Recognition of an HPt domain-containing protein by a nanobody

The target was an HPt (histidine phosphotransfer) domain-containing protein from Bacillota, possibly a single domain of it.

Target sequence: MGNFKSVFEAYGGDYDVTMSRFMGKETLYMKILGMMFQDENLKKLGTAIEENDLDAAFEAAHTLKGVAGNLGLTPFYDSVCRIVEPIRNREEREDYTQMYQEIQDEFSRVDELWKELSALGN

Starting nanobody: EVQLVESGGGLVQPGRSLTLSCAASGFAIGDSISGWYRQAPGKQRELVAAILSRYKYYADSVKGRFTISRDNAKNSIYLQMNSLRPEDTALYYCAAAGSGDPGKWYWGQGTQVTVSS

Co-folded model of the target and the binder:
């Protein structure tokens, strides 16, 4: 088992850049990261895509992008970015459901990251 | 030049309220993490409240009494402090992460809050 930095970087995040935003305080980072799992925007994005409500979809996706970026969750951030730009333009596309599935897959990897970091006892 | 300037501190009786303000210049607070810390005499500086995007964190000792907020149009964050207690007496600092240089945190000079009968 590695330390916090090695676990975070194995996931695909940049530890030094990310922790600089949190004063190097891993405990603060973990408190904020934990709030993401209570955030309803991933569910709202899925519902908005199913209903073809691109205004609601953009609002949800844009919020997820901001949080993911600030938390340095690069693989998850990248998956959200792929859907944000066509939704920003309100493009009619048939592959939004596939993009959403990719976001859900990346979010499950964030869940795994959180569990690993929590297990370090920091 | 990056600056964070706090205001709103003072001497108040227990049970009263204060609003702290922190204005940033030289960078945009935006959705980046920022927050309020406090240091009582003889104690270490502690996190009181933080805001990142729409997420708001509060220390257990202030939860339910304090509210952090952000006004991006004024490039400012606020701390509404209700039901103040003597143990809230401290120097309160605004702090925000700098965009651009990793590891750079900016701090204000602090505003004193004193809660006394």

The site was largely helical. It combined hydrophobic target residues, including V17, F22, M23, L28, I32, M35, M36 and V67, with polar ones such as S20, R21, D39 and N70. The nanobody met it with all three complementarity-determining regions (CDRs) and part of its framework.

All structures and binding outcomes came from computation rather than measurement. Numbering ran sequentially along each chain, without an antibody scheme. Each step made substitutions in the template, the best design up to that point, and was judged against it.

Step 1. L52D probably brought a large loss in predicted affinity. This CDR2 leucine had rested against target F22, I32 and N70, and with aspartate the nanobody could not be placed reliably. The cost of burying a charge beside nonpolar side chains was a likely cause.

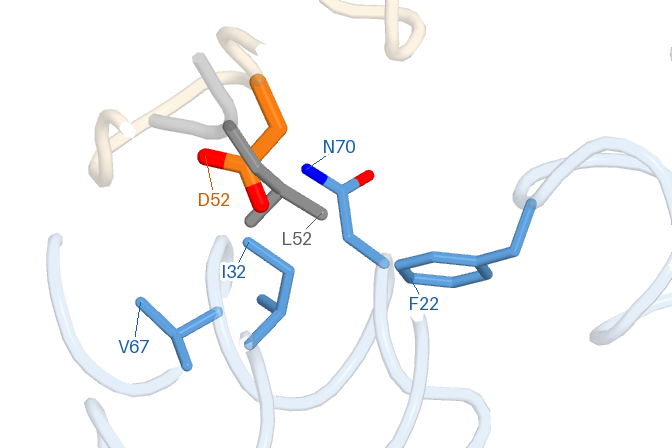
L52D beside target F22, I32, V67 and N70, with the old side chain gray, the new one orange and target residues blue. Only one of the repeated predictions is pictured each time, with dashes for its possible hydrogen bonds; the text counts only contacts that most of the models share.

Step 2. I33V, S53A and Y55V together reduced modelled target engagement. In CDR2, Y55 had covered target M35, M36 and V67 and hydrogen-bonded to D39, whereas valine merely touched D39. The pose shifted, binder V33 traded target R21, F22 and L28 for N70, and binder A53 met target T63. Smaller side chains at 33 and 55 plausibly left hydrophobic surface uncovered.

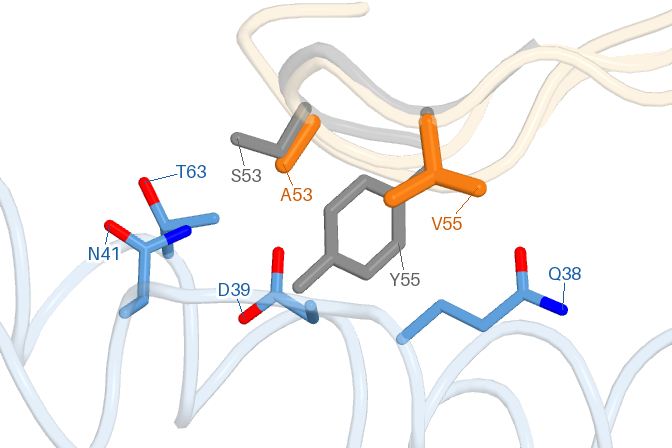
Y55V and S53A near target D39, N41 and T63, with the old binder laid onto the new pose.

Step 3. The S53Y variant was predicted to bind more strongly than the template, and replaced it. The CDR2 serine had only grazed target V67, while tyrosine lay against both G66 and V67. Glycine leaves room for a ring to approach a helix, and this fit apparently outweighed binder L52 parting from target F22 and I32.

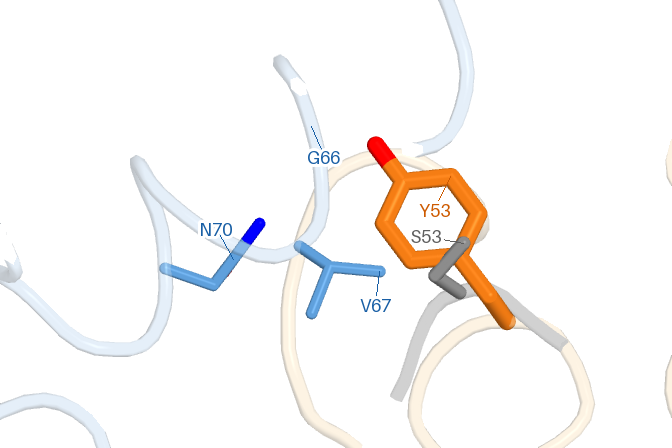
S53Y beside target G66, V67 and N70.

Step 4. For Y55D, the prediction was a steep fall in affinity. Tyrosine had spanned target I32, M35, M36 and V67 while bonding to D39. Aspartate kept only M35 and set a negative charge near D39, and the pose moved. Lost packing and repulsion probably both contributed.

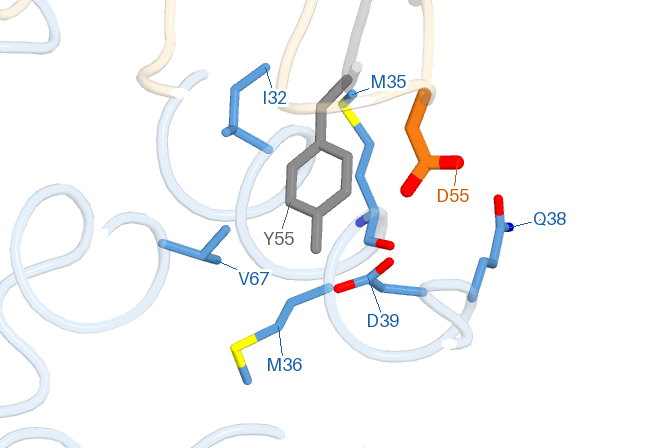
Y55D among target I32, M35, M36, D39 and V67.

Step 5. D31I and I33L, both in CDR1, left computed engagement comparable to that of the template, which was retained. In a shifted pose, the backbone hydrogen bond to target N70 passed from binder position 31 to 33. Binder I31 reached target G66, while binder L33 kept target R21 and F22 but lost L28. Gains and losses seemed to cancel.

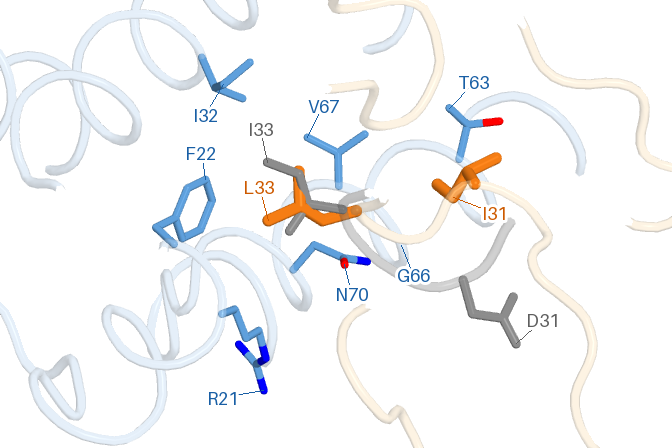
I33L and D31I near target R21, F22, G66 and N70.

Step 6. The variant with S32Q, L52I and G103Q was predicted to bind far more weakly. Binder Q32 gained a hydrogen bond to target N70, and binder I52 and Q103 reached target V67 and V17, respectively. However, the pose shifted, and hydrogen bonds from binder D31 to target N70 and from binder positions 103 and 105 to target S20 disappeared. No single substitution could be blamed.

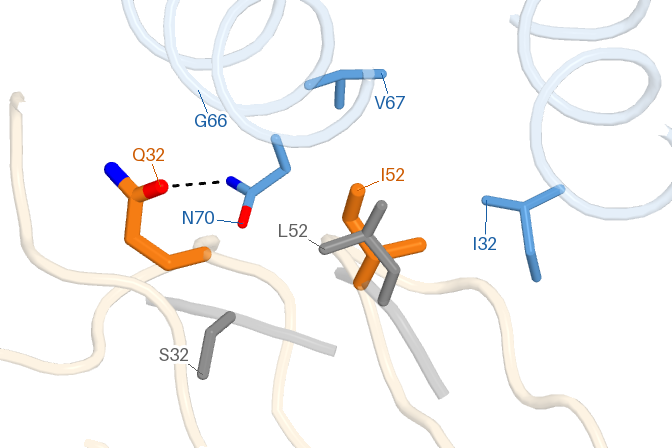
L52I and S32Q near target I32, G66, V67 and N70.

Step 7. R54H with G103R gave a probable gain in predicted affinity, and both entered the template. Binder R54 had lain near the like-charged target K44, whereas histidine hydrogen-bonded to target D39. In CDR3, R103 exchanged the glycine's backbone bond to target S20 for a salt bridge with target D16, and binder P102 bonded to S20 instead. Better charge matching at either position could have explained the gain.

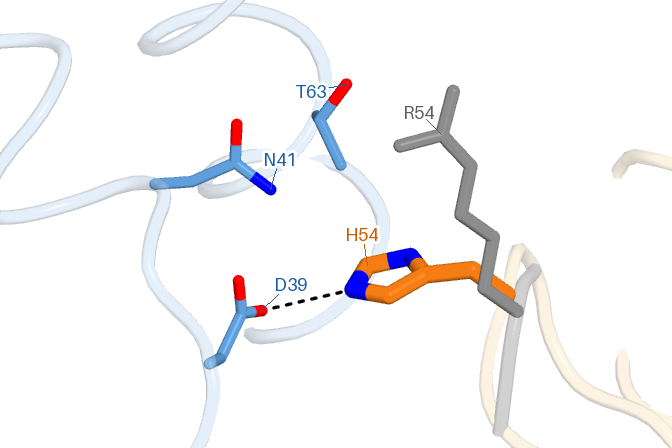
R54H beside target D39, N41 and T63.

Step 8. S32I and R103I lowered modelled engagement relative to the template. Binder position 32 only brushed target N70, before and after. Binder I103 leaned on target S20 but surrendered the salt bridge, and binder P102 lost target V17 and S20. The loosened CDR3 was the likelier cause.

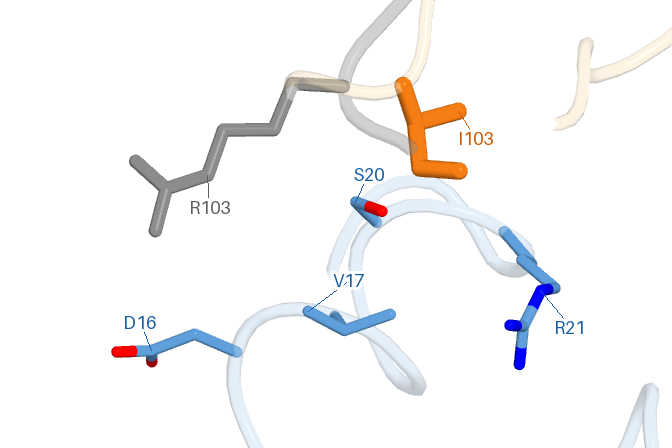
R103I beside target D16, V17, S20 and R21.

Step 9. With Y53W, H54K and K56F, expected binding was far weaker than the template's. Tryptophan kept target V67 and exchanged G66 for packing and a hydrogen bond at T63. Lysine lost the histidine's bond to target D39 and found no lasting partner, while binder position 56 stayed peripheral. Binder W105 also lost its bond to target S20. The broken bonds may have outweighed the new one.

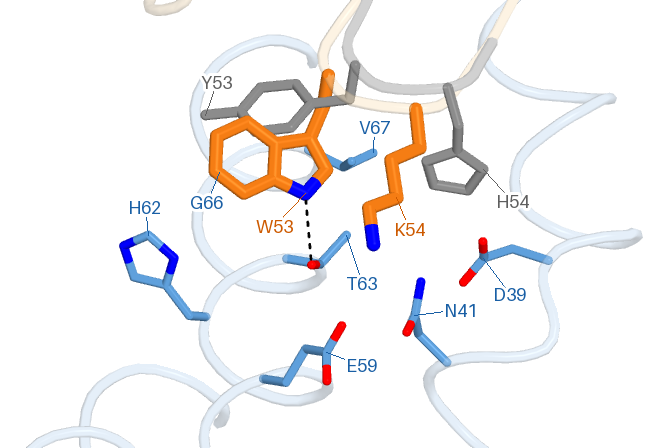
Y53W and H54K near target D39, T63, G66 and V67.

Step 10. S32I, A97P and R103I probably raised predicted affinity, and all three were carried forward. Only A97P distinguished this variant from that of step 8, so the proline made the difference. Like alanine, it sat against target R21. Binder I103 gave up the salt bridge but now touched target V17 and S20, binder Y53 reached target T63, and the binder I33 backbone bonded to target N70. Proline restricts the backbone and may have held CDR3 in a favorable shape.

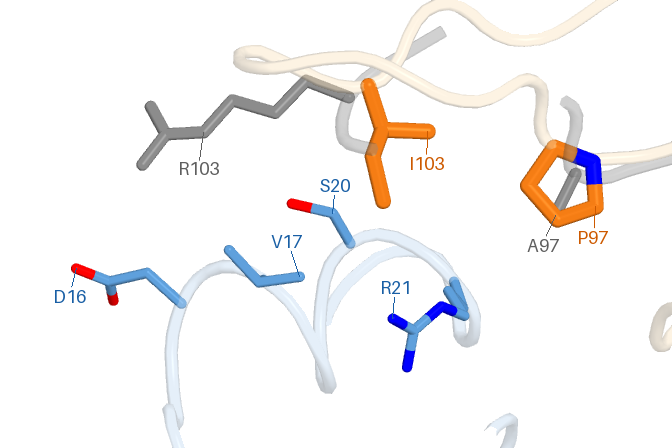
R103I and A97P near target D16, V17, S20 and R21.

Step 11. L52H with Y55S sharply reduced computed engagement. Histidine added contacts with target I32 and V67 and a hydrogen bond to N70. Serine, however, kept only target M35 of the tyrosine's partners, and binder positions 54 and 55 both lost their bonds to target D39. The missing ring was the likelier cause, although it was not isolated here.

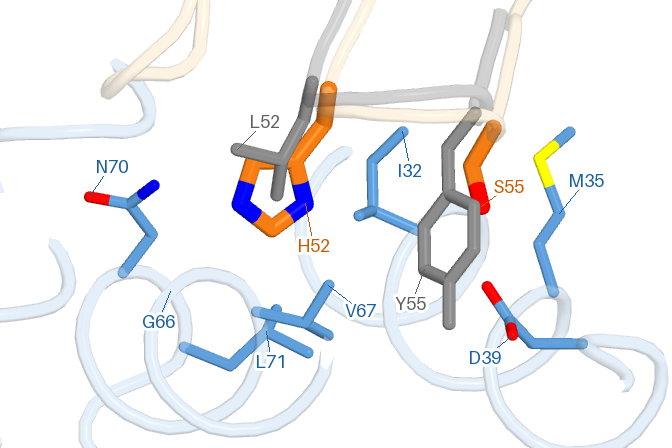
Y55S and L52H near target I32, M35, D39, V67 and N70.

Step 12. The K56V variant was predicted to bind on par with the template, which stayed in place. Both side chains at this CDR2 position only skimmed target M35, so there was apparently little to gain or lose.

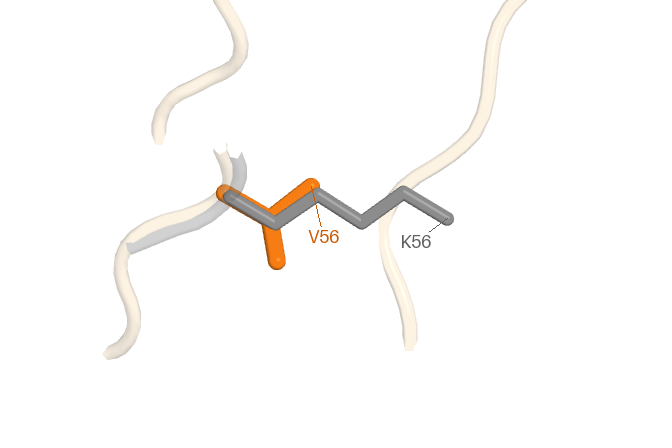
K56V, with no target residue near enough to be drawn.

Step 13. For the binder substitutions I32L, I33L and I103A, the prediction was a probable loss in affinity. Binder position 32 remained marginal. Binder L33 added target L28 and I32 to its F22 contact, but both CDR1 backbone bonds to target N70 vanished. Binder A103 left target V17, bonding to S20 and touching R21. The extra packing seemingly failed to repay the lost CDR1 bonds.

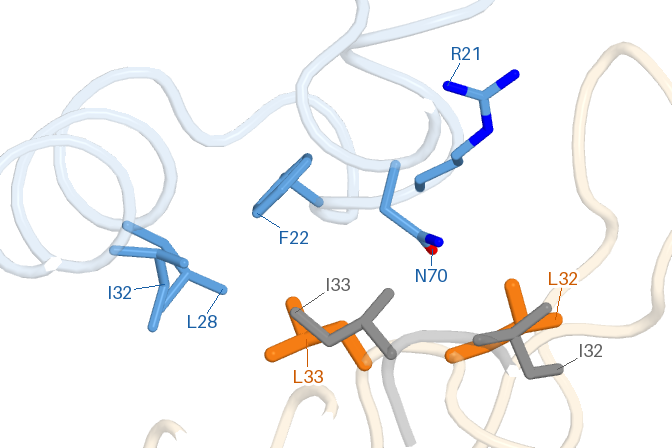
Binder I33L and I32L near target R21, F22, L28, I32 and N70.

Step 14. Y55V and W105S greatly diminished modelled engagement. Valine held target M35 and V67 but lost M36 and D39. In CDR3, serine kept target M23 without the tryptophan's contact with R21 or its bond to the S20 backbone. Each aromatic residue had supplied both packing and a hydrogen bond, so either loss could have been costly.

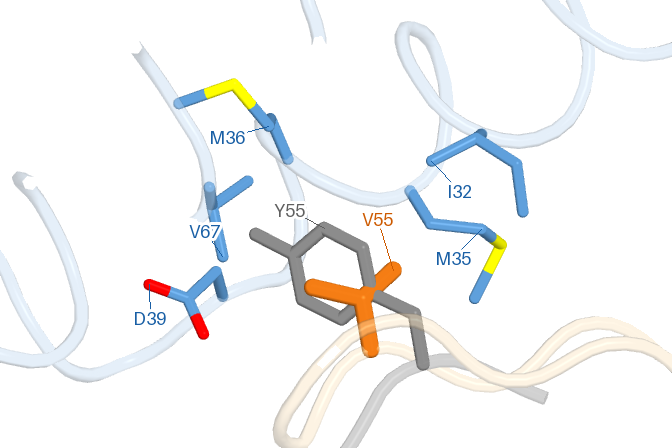
Y55V among target I32, M35, M36, D39 and V67.

Step 15. The variant carrying I33V and G98T was expected to bind more weakly than the template. Valine preserved the backbone bond to target N70 but touched R21 instead of F22. Binder position 98 had no persistent contact in either form. Lost packing on F22 was one explanation, and an altered CDR3 conformation was another.

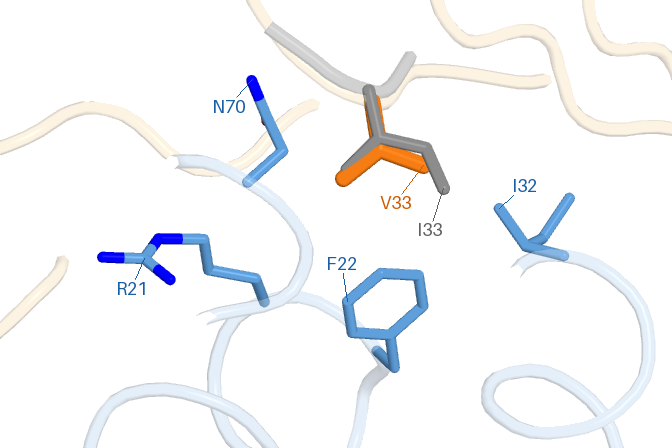
I33V beside target R21, F22, I32 and N70.

Step 16. I33N, H54S and Y55K probably caused a large drop in predicted affinity. The replaced binder residues had covered target F22, M35, M36 and V67 and made two hydrogen bonds to D39. No dependable pose emerged, so the new contacts were unknown, but polar side chains were plausibly a poor match for that mostly nonpolar surface.

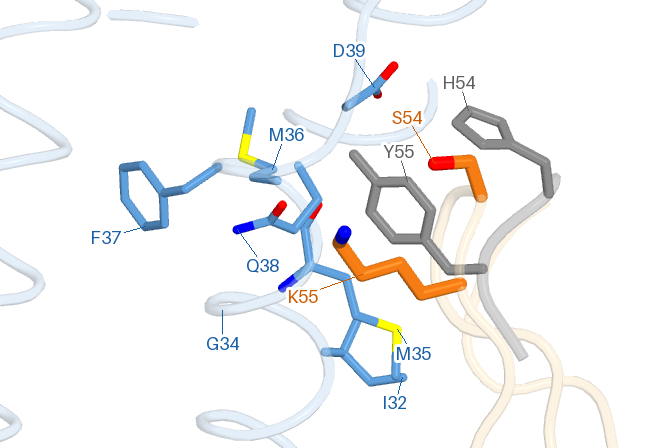
Y55K and H54S near target I32, M35, M36 and D39, with the variant laid onto the template's pose.

Step 17. I33S with H54Y left computed engagement far below the template's. Tyrosine kept the hydrogen bond to target D39 and added one to N41. Serine still touched target F22, but both CDR1 backbone bonds to target N70 were lost, and binder L47 and Y57 parted from target L28. The small serine may have unseated CDR1, though the two substitutions were not separated.

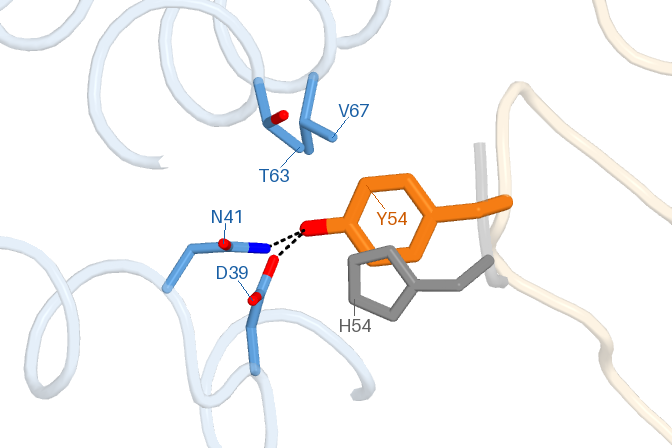
H54Y beside target D39, N41, T63 and V67.

The best design overall was that of step 10, which differed from the start by S32I, S53Y, R54H, A97P and G103I. It was predicted to bind far better than the starting nanobody, and its interface was modelled with confidence.

Final nanobody: EVQLVESGGGLVQPGRSLTLSCAASGFAIGDIISGWYRQAPGKQRELVAAILYHYKYYADSVKGRFTISRDNAKNSIYLQMNSLRPEDTALYYCAAPGSGDPIKWYWGQGTQVTVSS

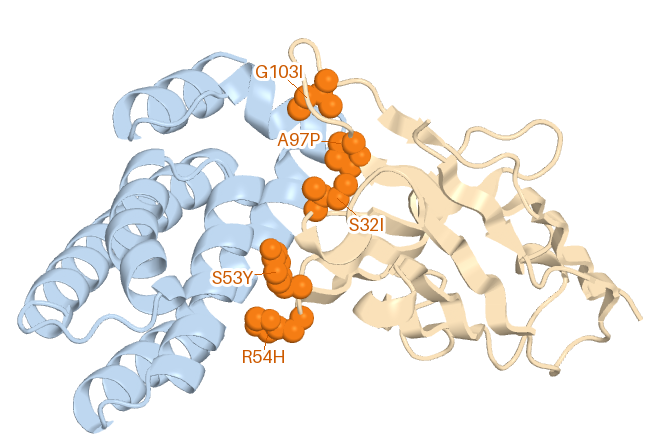
The final complex, with the target pale blue, the binder pale orange and side chains that differ from the start as orange spheres.

The predictions favored a binder with aromatic residues in CDR2: Y55 to cover target M35, M36 and V67 while bonding to D39, and Y53 to lie over target T63, G66 and V67. Beside them, the preferred designs kept a leucine at 52 and a histidine at 54, the latter also bonding to target D39. In CDR1, they paired isoleucine at 33, against target F22, with backbone bonds to target N70. In CDR3, they favored proline at 97 against target R21, accompanied by isoleucine at 103 and tryptophan at 105. Framework Y37, W107 and L47 completed the interface on target M23 and L28.

The predictions disfavored aspartate at binder position 52 or 55, and every variant that replaced Y55 fared worse. So did combinations that shrank binder residue 33 or made it polar. New local contacts were no assurance of improvement when CDR1 lost its backbone hold on target N70.